# Redesigning an antibody Fv against a Bacillus DUF1659 domain-containing protein

The target is a DUF1659 domain-containing protein from an unclassified Bacillus: MMAMEVFKQSSMKLKFETGVDELGRPVYKSKTYAYVKNEATVDQVKQAADALGSLSTLPLGAIERSENFEII

The starting Fv, numbered sequentially along each chain: VH: EVKLEESGGGLVQPGGSMKLSCAASGFTFSDYDMDWVRQSPEKGLEWVAEIWEKSYNYATNYAESVKGRFTISRDDSRSVVYLQMNNLKPEDTGIYYCTGDELQYWGQGTTLTVSS VL: DIVLTQSPASLAVSLGQRATISCRASESFLGVILNQVNWFQQKAGQPPKFLIYATDNLESGVPARFSGSGSGTDFSLIIHPVEEDDTAVYFCQQELAFIYTFGGGTKLEIK

Co-folded model of the target and the binder:
Amino acid sequence: MMAMEVFKQSSMKLKFETGVDELGRPVYKSKTYAYVKNEATVDQVKQAADALGSLSTLPLGAIERSENFEII
Amino acid sequence: EVKLEESGGGLVQPGGSMKLSCAASGFTFSDYDMDWVRQSPEKGLEWVAEIWEKSYNYATNYAESVKGRFTISRDDSRSVVYLQMNNLKPEDTGIYYCTGDELQYWGQGTTLTVSS
Amino acid sequence: DIVLTQSPASLAVSLGQRATISCRASESFLGVILNQVNWFQQKAGQPPKFLIYATDNLESGVPARFSGSGSGTDFSLIIHPVEEDDTAVYFCQQELAFIYTFGGGTKLEIK
């Protein structure tokens, strides 16, 4: 009997650069978008994130995707 | 009890300048991002600018229609947010609201009229 | 460019009846993210007030006769039963990447 992953949900986090801390490391303000479409490809996520990022004057420093699965 | 009180509106000629102030009380001002939103009959409600709190280096964001002309700033020791408006145009006419906590709190607004 | 299109621009509803206000978002982001909208109420001479956040969550103190729904790009504010105190302009609103966009507003009058 083999275990399976069942998709539950995913989100994407856009990290916008707001400046640097006392040690010169980037400081980010993040916006998280829940319920990213289960079958969205990396290219589709990138396109959506870039479209969102283009609305702001702050540099989009990172795009992160998180996925949750149930193991059955 | 949260209170936001805008001031500094009035009549100004096209090409002129005006500075708005918003005095805040009833919350820890330095912990919150602050915004300006304006309202006119022609354009309805329009977000103008945001300034973030100290941990985000007081970073700012502006609507495209005001970039390069308007500057948002804050003084945490006085619990005041400002909007410096330069090169004003007739389409900048409206009621200017100070808002905080992601548009949760609103002042009563101050009126700006840009007219010859 | 993000645009929120509200309809109708105004409506008159009899006391105790149902009012439905529509809001359409111009951007779907390829369906990659869940679109959501907020709703504001603005009574004459007052600033806007939060009514509903994240499509269907009532703000504290908002009566249960207000409800929100929608998905994709189509959203609705429903008021049932309508009361005289509901005379106001209603705005949908969306925040994306720290940019706030408002719909054009819908004026509700009680007949």

All structures here are computed, and every shift in binding reflects a model's assessment of the interface rather than a measurement.

## VL F29->I, L34->G, E95->K and F98->D

In CDR-L1, VL F29 packs against target A51 and L52, and VL L34 against target Y35. In CDR-L3, VL E95 forms a salt bridge with target K31, while VL F98 lies against target F16, K29 and K31.

If these changes were made, binding would probably be severely compromised, so we keep the starting design. No reliable pose emerges. Losing two aromatic rings and setting a lysine opposite target K31 are both plausible causes.

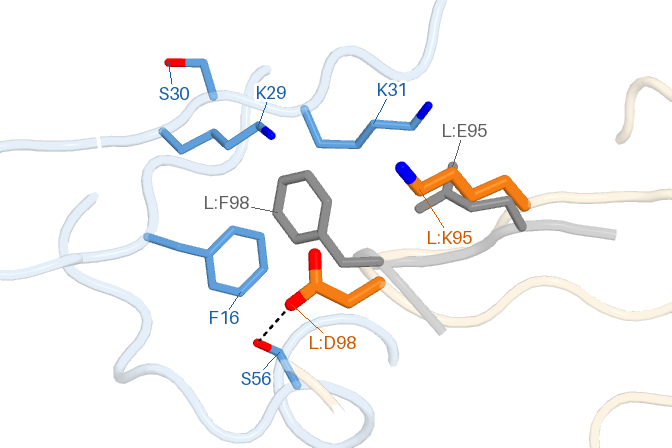
VL F98->D and E95->K near target F16, K29 and K31, with old side chains gray, new ones orange and target residues blue. Dashes in these pictures mark polar contacts in a single prediction; the text goes by what most predictions agree on, which may be fewer bonds.

## VL G31->R, I33->Y, L34->I and F98->Y

VL G31 grazes target K37, VL I33 and L34 rest on target Y33 and Y35 respectively, and VL F98 meets target F16, K29 and K31.

Note that this set weakens predicted affinity, and it is dropped. VL Y98 keeps the ring contacts and adds a hydrogen bond to the target S30 backbone, VL I34 gains a backbone bond to target Y35, and VL Y33 turns to target M12 and V36. VL L30 loses target Q47, but the contacts offer no clear explanation.

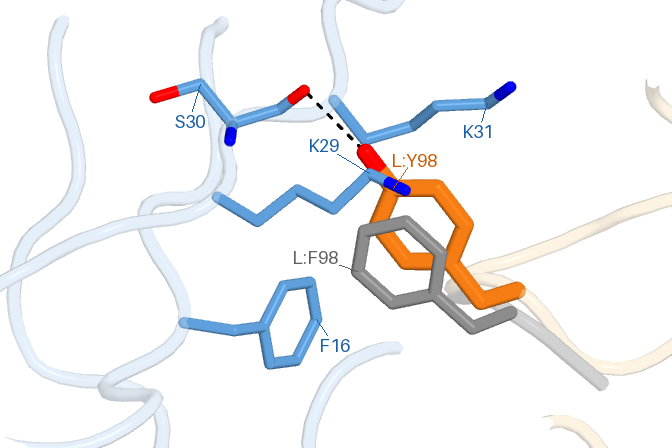
VL F98->Y beside target F16, K29, S30 and K31.

## VH A59->L and VL V32->L

VH A59, in CDR-H2, touches target T18. VL V32 makes a backbone hydrogen bond with target K37 and packs against target helix residues Q44, V45 and A48.

This variant looks like neither a better nor a worse binder in the model, so the starting design stays. VH L59 still touches target T18. VL L32 retains only target Q44, but VL G31 now bonds to target K37 and VH E102 pairs with target K31. Gains and losses may cancel.

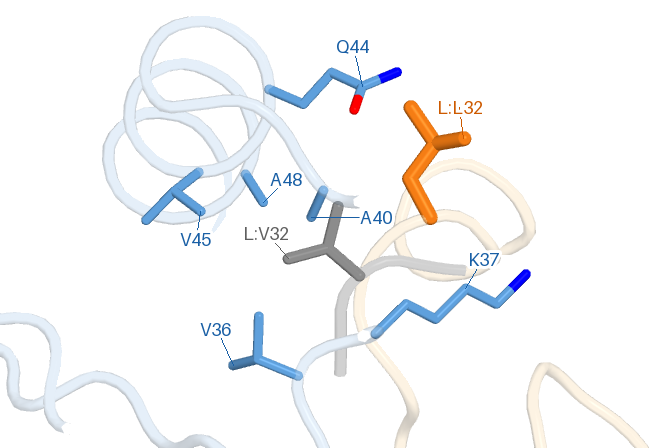
VL V32->L near target K37, Q44, V45 and A48.

## VH N57->V with VL L30->Q, V32->Y and L96->S

VH N57 skims target T18, G19, V20 and V27. On the target helix, VL L30 touches Q47, VL V32 covers Q44, V45 and A48, and VL L96 meets L52.

Looking at these changes, the predicted verdict is unfavorable. VH V57 packs on target G19 and V27, and VL Y32 hydrogen-bonds to target Q44 but leaves V45 and A48. VL S96 only brushes target L52. I suspect the lost hydrophobic packing outweighs the gains.

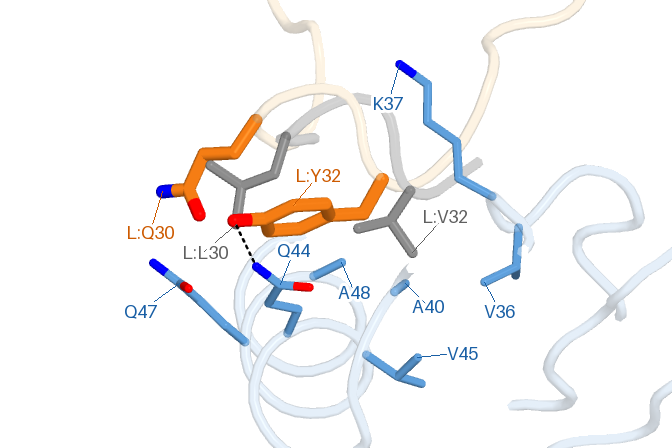
VL V32->Y and L30->Q near target Q44, V45, Q47 and A48.

## VH Y56->E and N57->Q with VL F29->L and V32->I

VH Y56 lies across target T18, Y28 and K29, next to the lightly engaged VH N57. VL F29 and V32 both sit on the target helix.

The way I read the prediction, this is a heavy loss for binding. The model finds no convincing pose to inspect, though removing an aromatic ring from each chain may loosen both sides of the interface.

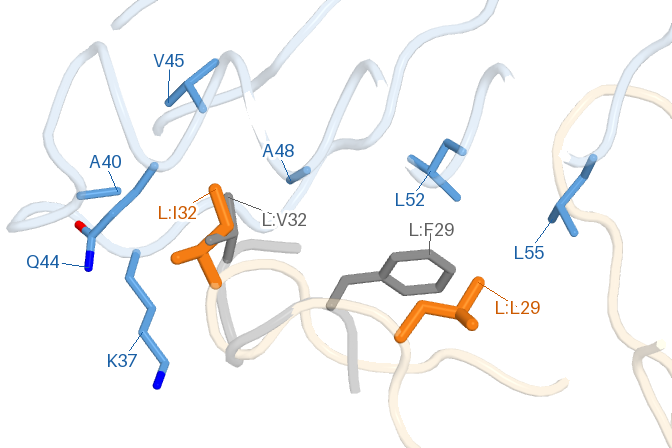
VL V32->I and F29->L near target Q44, A48 and L52.

## VH S55->V and A59->S with VL F29->Y and A97->P

VH S55 grazes target V27, and VH A59 touches target T18. VL F29 covers target A51 and L52, and the VL A97 backbone hydrogen-bonds to target Y33.

Versus the best design so far, still the starting one, this is predicted to bind worse. VL P97 packs on target F16 and L52 but loses the hydrogen bond, perhaps because proline has no backbone NH. VL Y29 shifts to target L52 and L55, and VH S59 loses steady contact. Any of these could contribute.

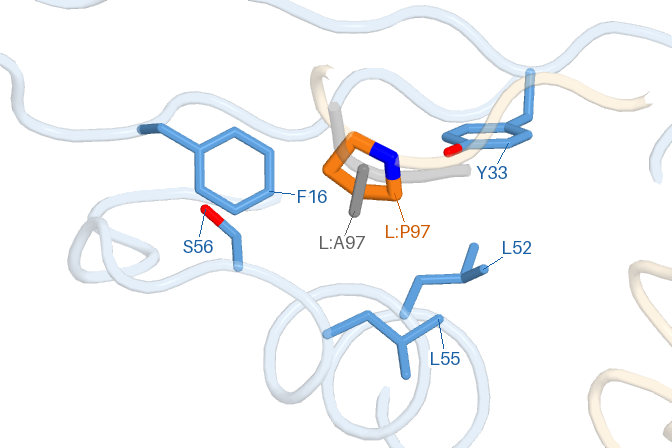
VL A97->P among target F16, Y33 and L52.

## VH A59->I with VL L34->M, N35->I and Q36->L

VH A59 touches target T18 and VL L34 rests on target Y35, whereas VL N35 and Q36 make no lasting contact.

If these changes were made, binding would probably improve, and this becomes the best design so far. VH I59 bridges target T18 and L58, VL M34 keeps target Y35, and VL I35 and L36 remain unengaged. Extra hydrophobic packing by VH I59 is a reasonable explanation, although it is not tested alone.

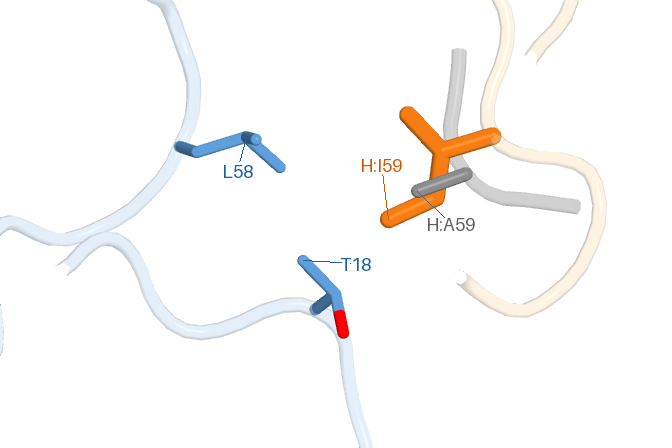
VH A59->I beside target T18 and L58.

## VL I33->V and E95->D

VL I33 packs on target Y33, and VL E95 forms its salt bridge with target K31.

Note that shortening both side chains improves predicted affinity, so both changes carry forward. VL V33 settles against target M12 and V36, while VL D95 keeps the salt bridge and adds a backbone hydrogen bond to target Y33. VL I35 and L36 now reach target Y33 and Y35 respectively, which suggests that CDR-L1 seats more closely.

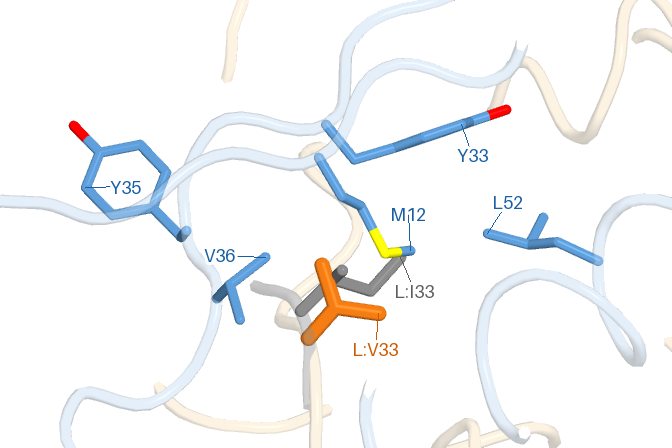
VL I33->V near target M12, Y33 and V36.

## VL F29->R and I99->T

Both original residues rest on the target helix, VL F29 on A51 and L52, and VL I99 on L55.

This variant looks like a much worse binder in the model, and it is set aside. Neither replacement holds a contact, and VL V32 and V33 lose target A48 and V36 respectively. Charged and polar groups probably suit this nonpolar face poorly.

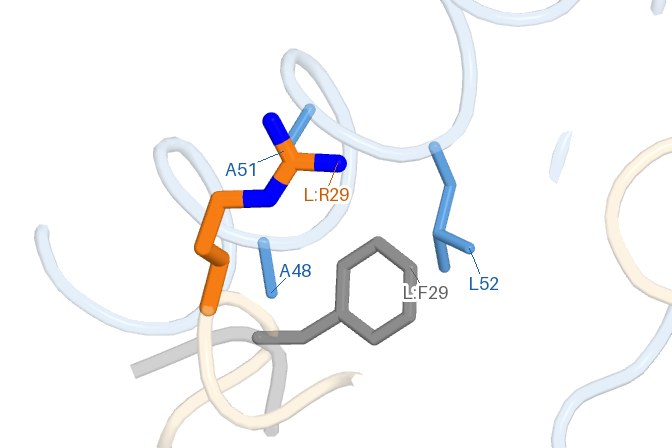
VL F29->R near target A48, A51 and L52.

## VH E102->N with VL F29->Y, I35->Y and L36->N

VH E102, in CDR-H3, forms a salt bridge with target K31. VL F29 covers target A51 and L52, while VL I35 and L36 pack on target Y33 and Y35 respectively.

For this combination, the predicted verdict is strongly unfavorable. VH N102 and VL Y35 disengage, and VL Y29 merely brushes target A51, although VL N36 keeps its contact. Losing a charge pair along with hydrophobic packing probably explains the drop.

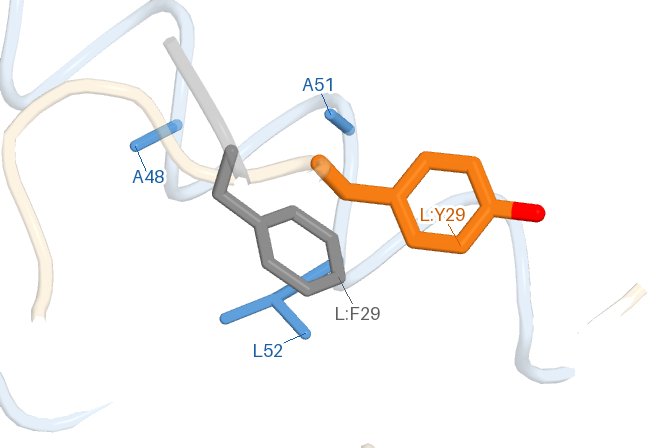
VL F29->Y near target A48, A51 and L52.

## VH W52->F, S55->K, N57->F and D101->E

VH W52 packs on target T18, K29 and L58, and VH S55 grazes target V27. VH N57 now hydrogen-bonds to the backbone of target T18 and V20, while VH D101 has no steady partner.

As I see it, this is a predicted gain, and all four changes enter the best design so far. VH F57 spreads over target T18, G19, V20 and V27, and VH F52 keeps target K29 and L58. VH K55 and E101 add no contacts. A flat ring probably suits strands where glycine leaves the backbone exposed, though the credit belongs to the set.

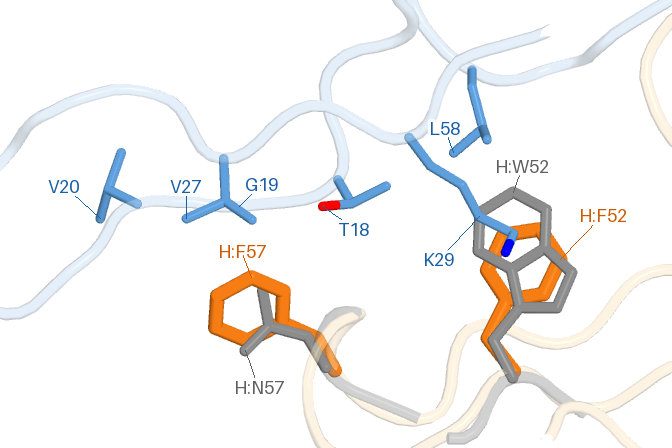
VH N57->F and W52->F near target T18, G19, V20, V27, K29 and L58.

## VL V32->G, V33->I, A97->G and F98->D

VL V32 holds target K37 and the helix, and VL V33 touches target M12 and V36. VL A97 bonds to target Y33, and VL F98 packs on target F16, K29, K31 and L58.

Versus the best design so far, this is expected to bind worse, and it is dropped. The pose shifts, with VL I33 taking over the helix contacts and VL M34 leaving target Y35. VL D98 bonds to target S56 instead of pairing with either lysine, probably a poor exchange for the ring's packing.

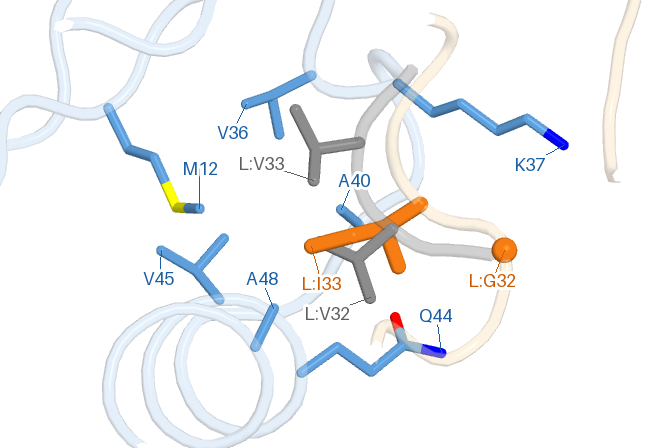
VL V33->I and V32->G near target M12, V36, K37, Q44 and A48.

## VH Y56->V with VL L30->I, V32->G and I35->L

VH Y56 spans target T18, V27, Y28 and K29. VL L30 touches target Q47, VL V32 holds target K37 and the helix, and VL I35 meets target Y33.

With these changes, binding would probably be badly compromised. VH V56 keeps only target T18 and K29, VL I30 disengages, and VL G32 loses both packing and its backbone bond. VL L35 adds target L52, apparently too little to compensate.

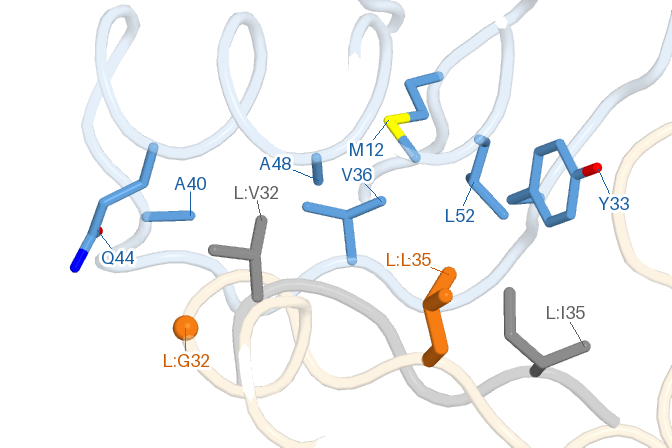
VL V32->G and I35->L near target Y33, Q44, A48 and L52.

## VH Y56->K and F57->I with VL L30->M and V32->I

VH Y56 and F57 together cover the target strands around T18 and V27. VL L30 touches target Q47, and VL V32 packs on target Q44, V45 and A48.

Note that this set lowers predicted affinity, and we leave it behind. VH K56 keeps only target Y28 and K29, and VH I57 only target V27. VL M30 gains target A48 while VL I32 loses target V45. Reduced strand coverage seems the likeliest cause.

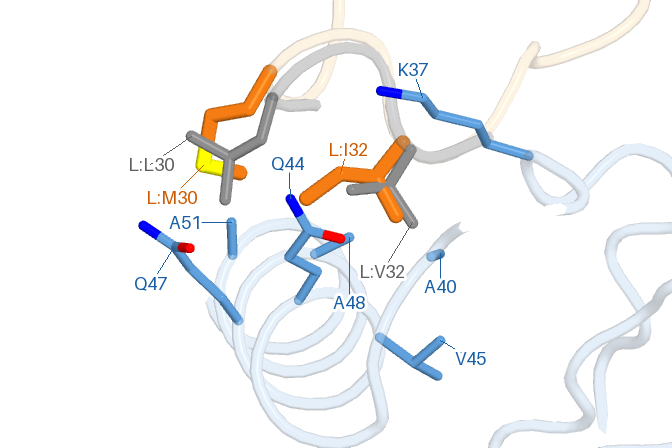
VL V32->I and L30->M near target Q44, V45, Q47 and A48.

## VL F29->L and D95->N

VL F29 packs on target A51 and L52, and VL D95 pairs with target K31.

This variant looks like a worse binder in the model. VL L29 only skims target A51 and L55, and neutral VL N95 gives up the salt bridge. Both changes seem conservative, yet ring size and charge may be just what these sites need.

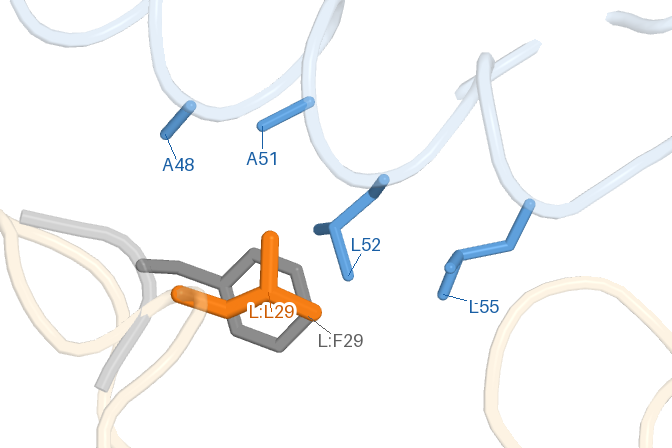
VL F29->L near target A51, L52 and L55.

## VH F57->L with VL F29->Y, L30->I and I35->L

VH F57 covers target T18, G19, V20 and V27. VL F29 sits on target A51 and L52, VL L30 on target Q47, and VL I35 on target Y33.

Here the computed verdict on binding is unfavorable. VH L57 loses target T18, VL Y29 keeps only target A51, and VL L35 disengages. VL I30 moves onto target A48 and L52, but these small packing losses probably add up.

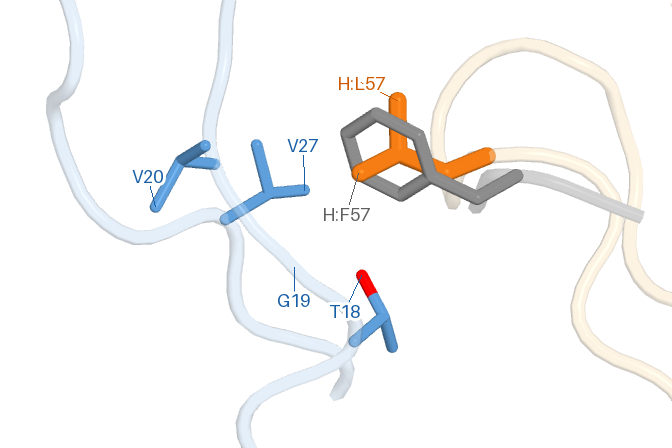
VH F57->L beside target T18, G19, V20 and V27.

## VH Y56->F and I59->T with VL L36->V and F98->H

VH Y56 spans the target strands, and VH I59 bridges target T18 and L58. VL L36 touches target Y35, and VL F98 packs on target F16, K29, K31 and L58.

To my eye, the prediction shows a large loss, and the changes are dropped. VH F56 preserves its contacts, but VH T59 and VL V36 pull away. VL H98 loses target K31 and L58, and the salt bridge from VH E102 to target K31 disappears. Weaker packing around target L58 and the lost charge pair are plausible causes.

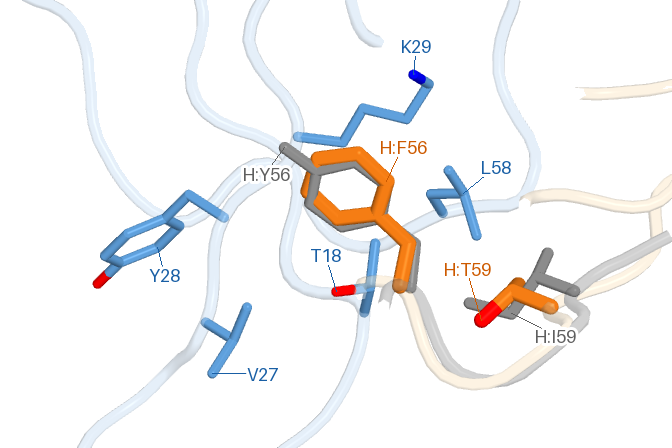
VH Y56->F and I59->T near target T18, V27, Y28, K29 and L58.

## The final design and what the target wants

The best design overall combines VH W52->F, S55->K, N57->F, A59->I and D101->E with VL I33->V, L34->M, N35->I, Q36->L and E95->D. It has a confidently modelled interface and is predicted to bind far better than the start.

Its sequence is: VH: EVKLEESGGGLVQPGGSMKLSCAASGFTFSDYDMDWVRQSPEKGLEWVAEIFEKKYFYITNYAESVKGRFTISRDDSRSVVYLQMNNLKPEDTGIYYCTGEELQYWGQGTTLTVSS VL: DIVLTQSPASLAVSLGQRATISCRASESFLGVVMILVNWFQQKAGQPPKFLIYATDNLESGVPARFSGSGSGTDFSLIIHPVEEDDTAVYFCQQDLAFIYTFGGGTKLEIK

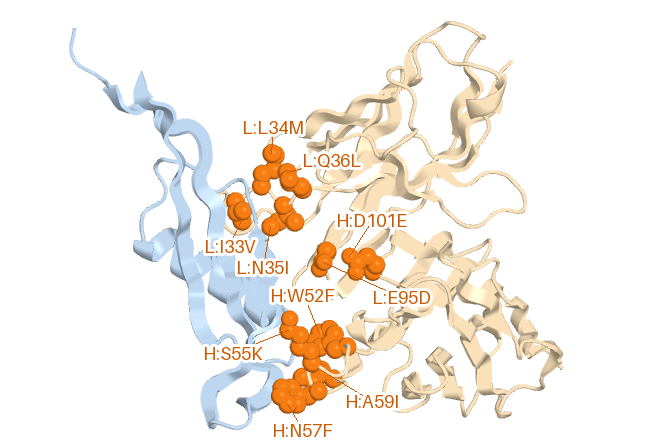
The final complex, with the target pale blue, the binder pale orange and side chains that differ from the start as orange spheres.

Since changes always come in groups, single-position preferences are inferences. On the target strands, the predictions favor aromatic rings at VH 56 and 57, with VH F52 and I59 reaching target L58, and VL F98 against target F16, K29 and K31. They also favor acids facing the lysines: VH D33 for target K29, and VH E102 and VL D95 for target K31.

On the target helix, they favor nonpolar side chains: VL F29 on A51 and L52, VL L96 and I99 around L55, and a compact VL V32 on Q44, V45 and A48, its backbone bonded to target K37. Modest hydrophobic residues at VL 33 to 36 suit target M12, Y33, Y35 and V36.

The predictions argue against removing the acids near target K31, putting glycine at VL 32 or trading hydrophobic packing for polar groups. Every design that replaces VL F29, VL F98 or VH Y56 is predicted to bind worse, even when the replacement is another aromatic.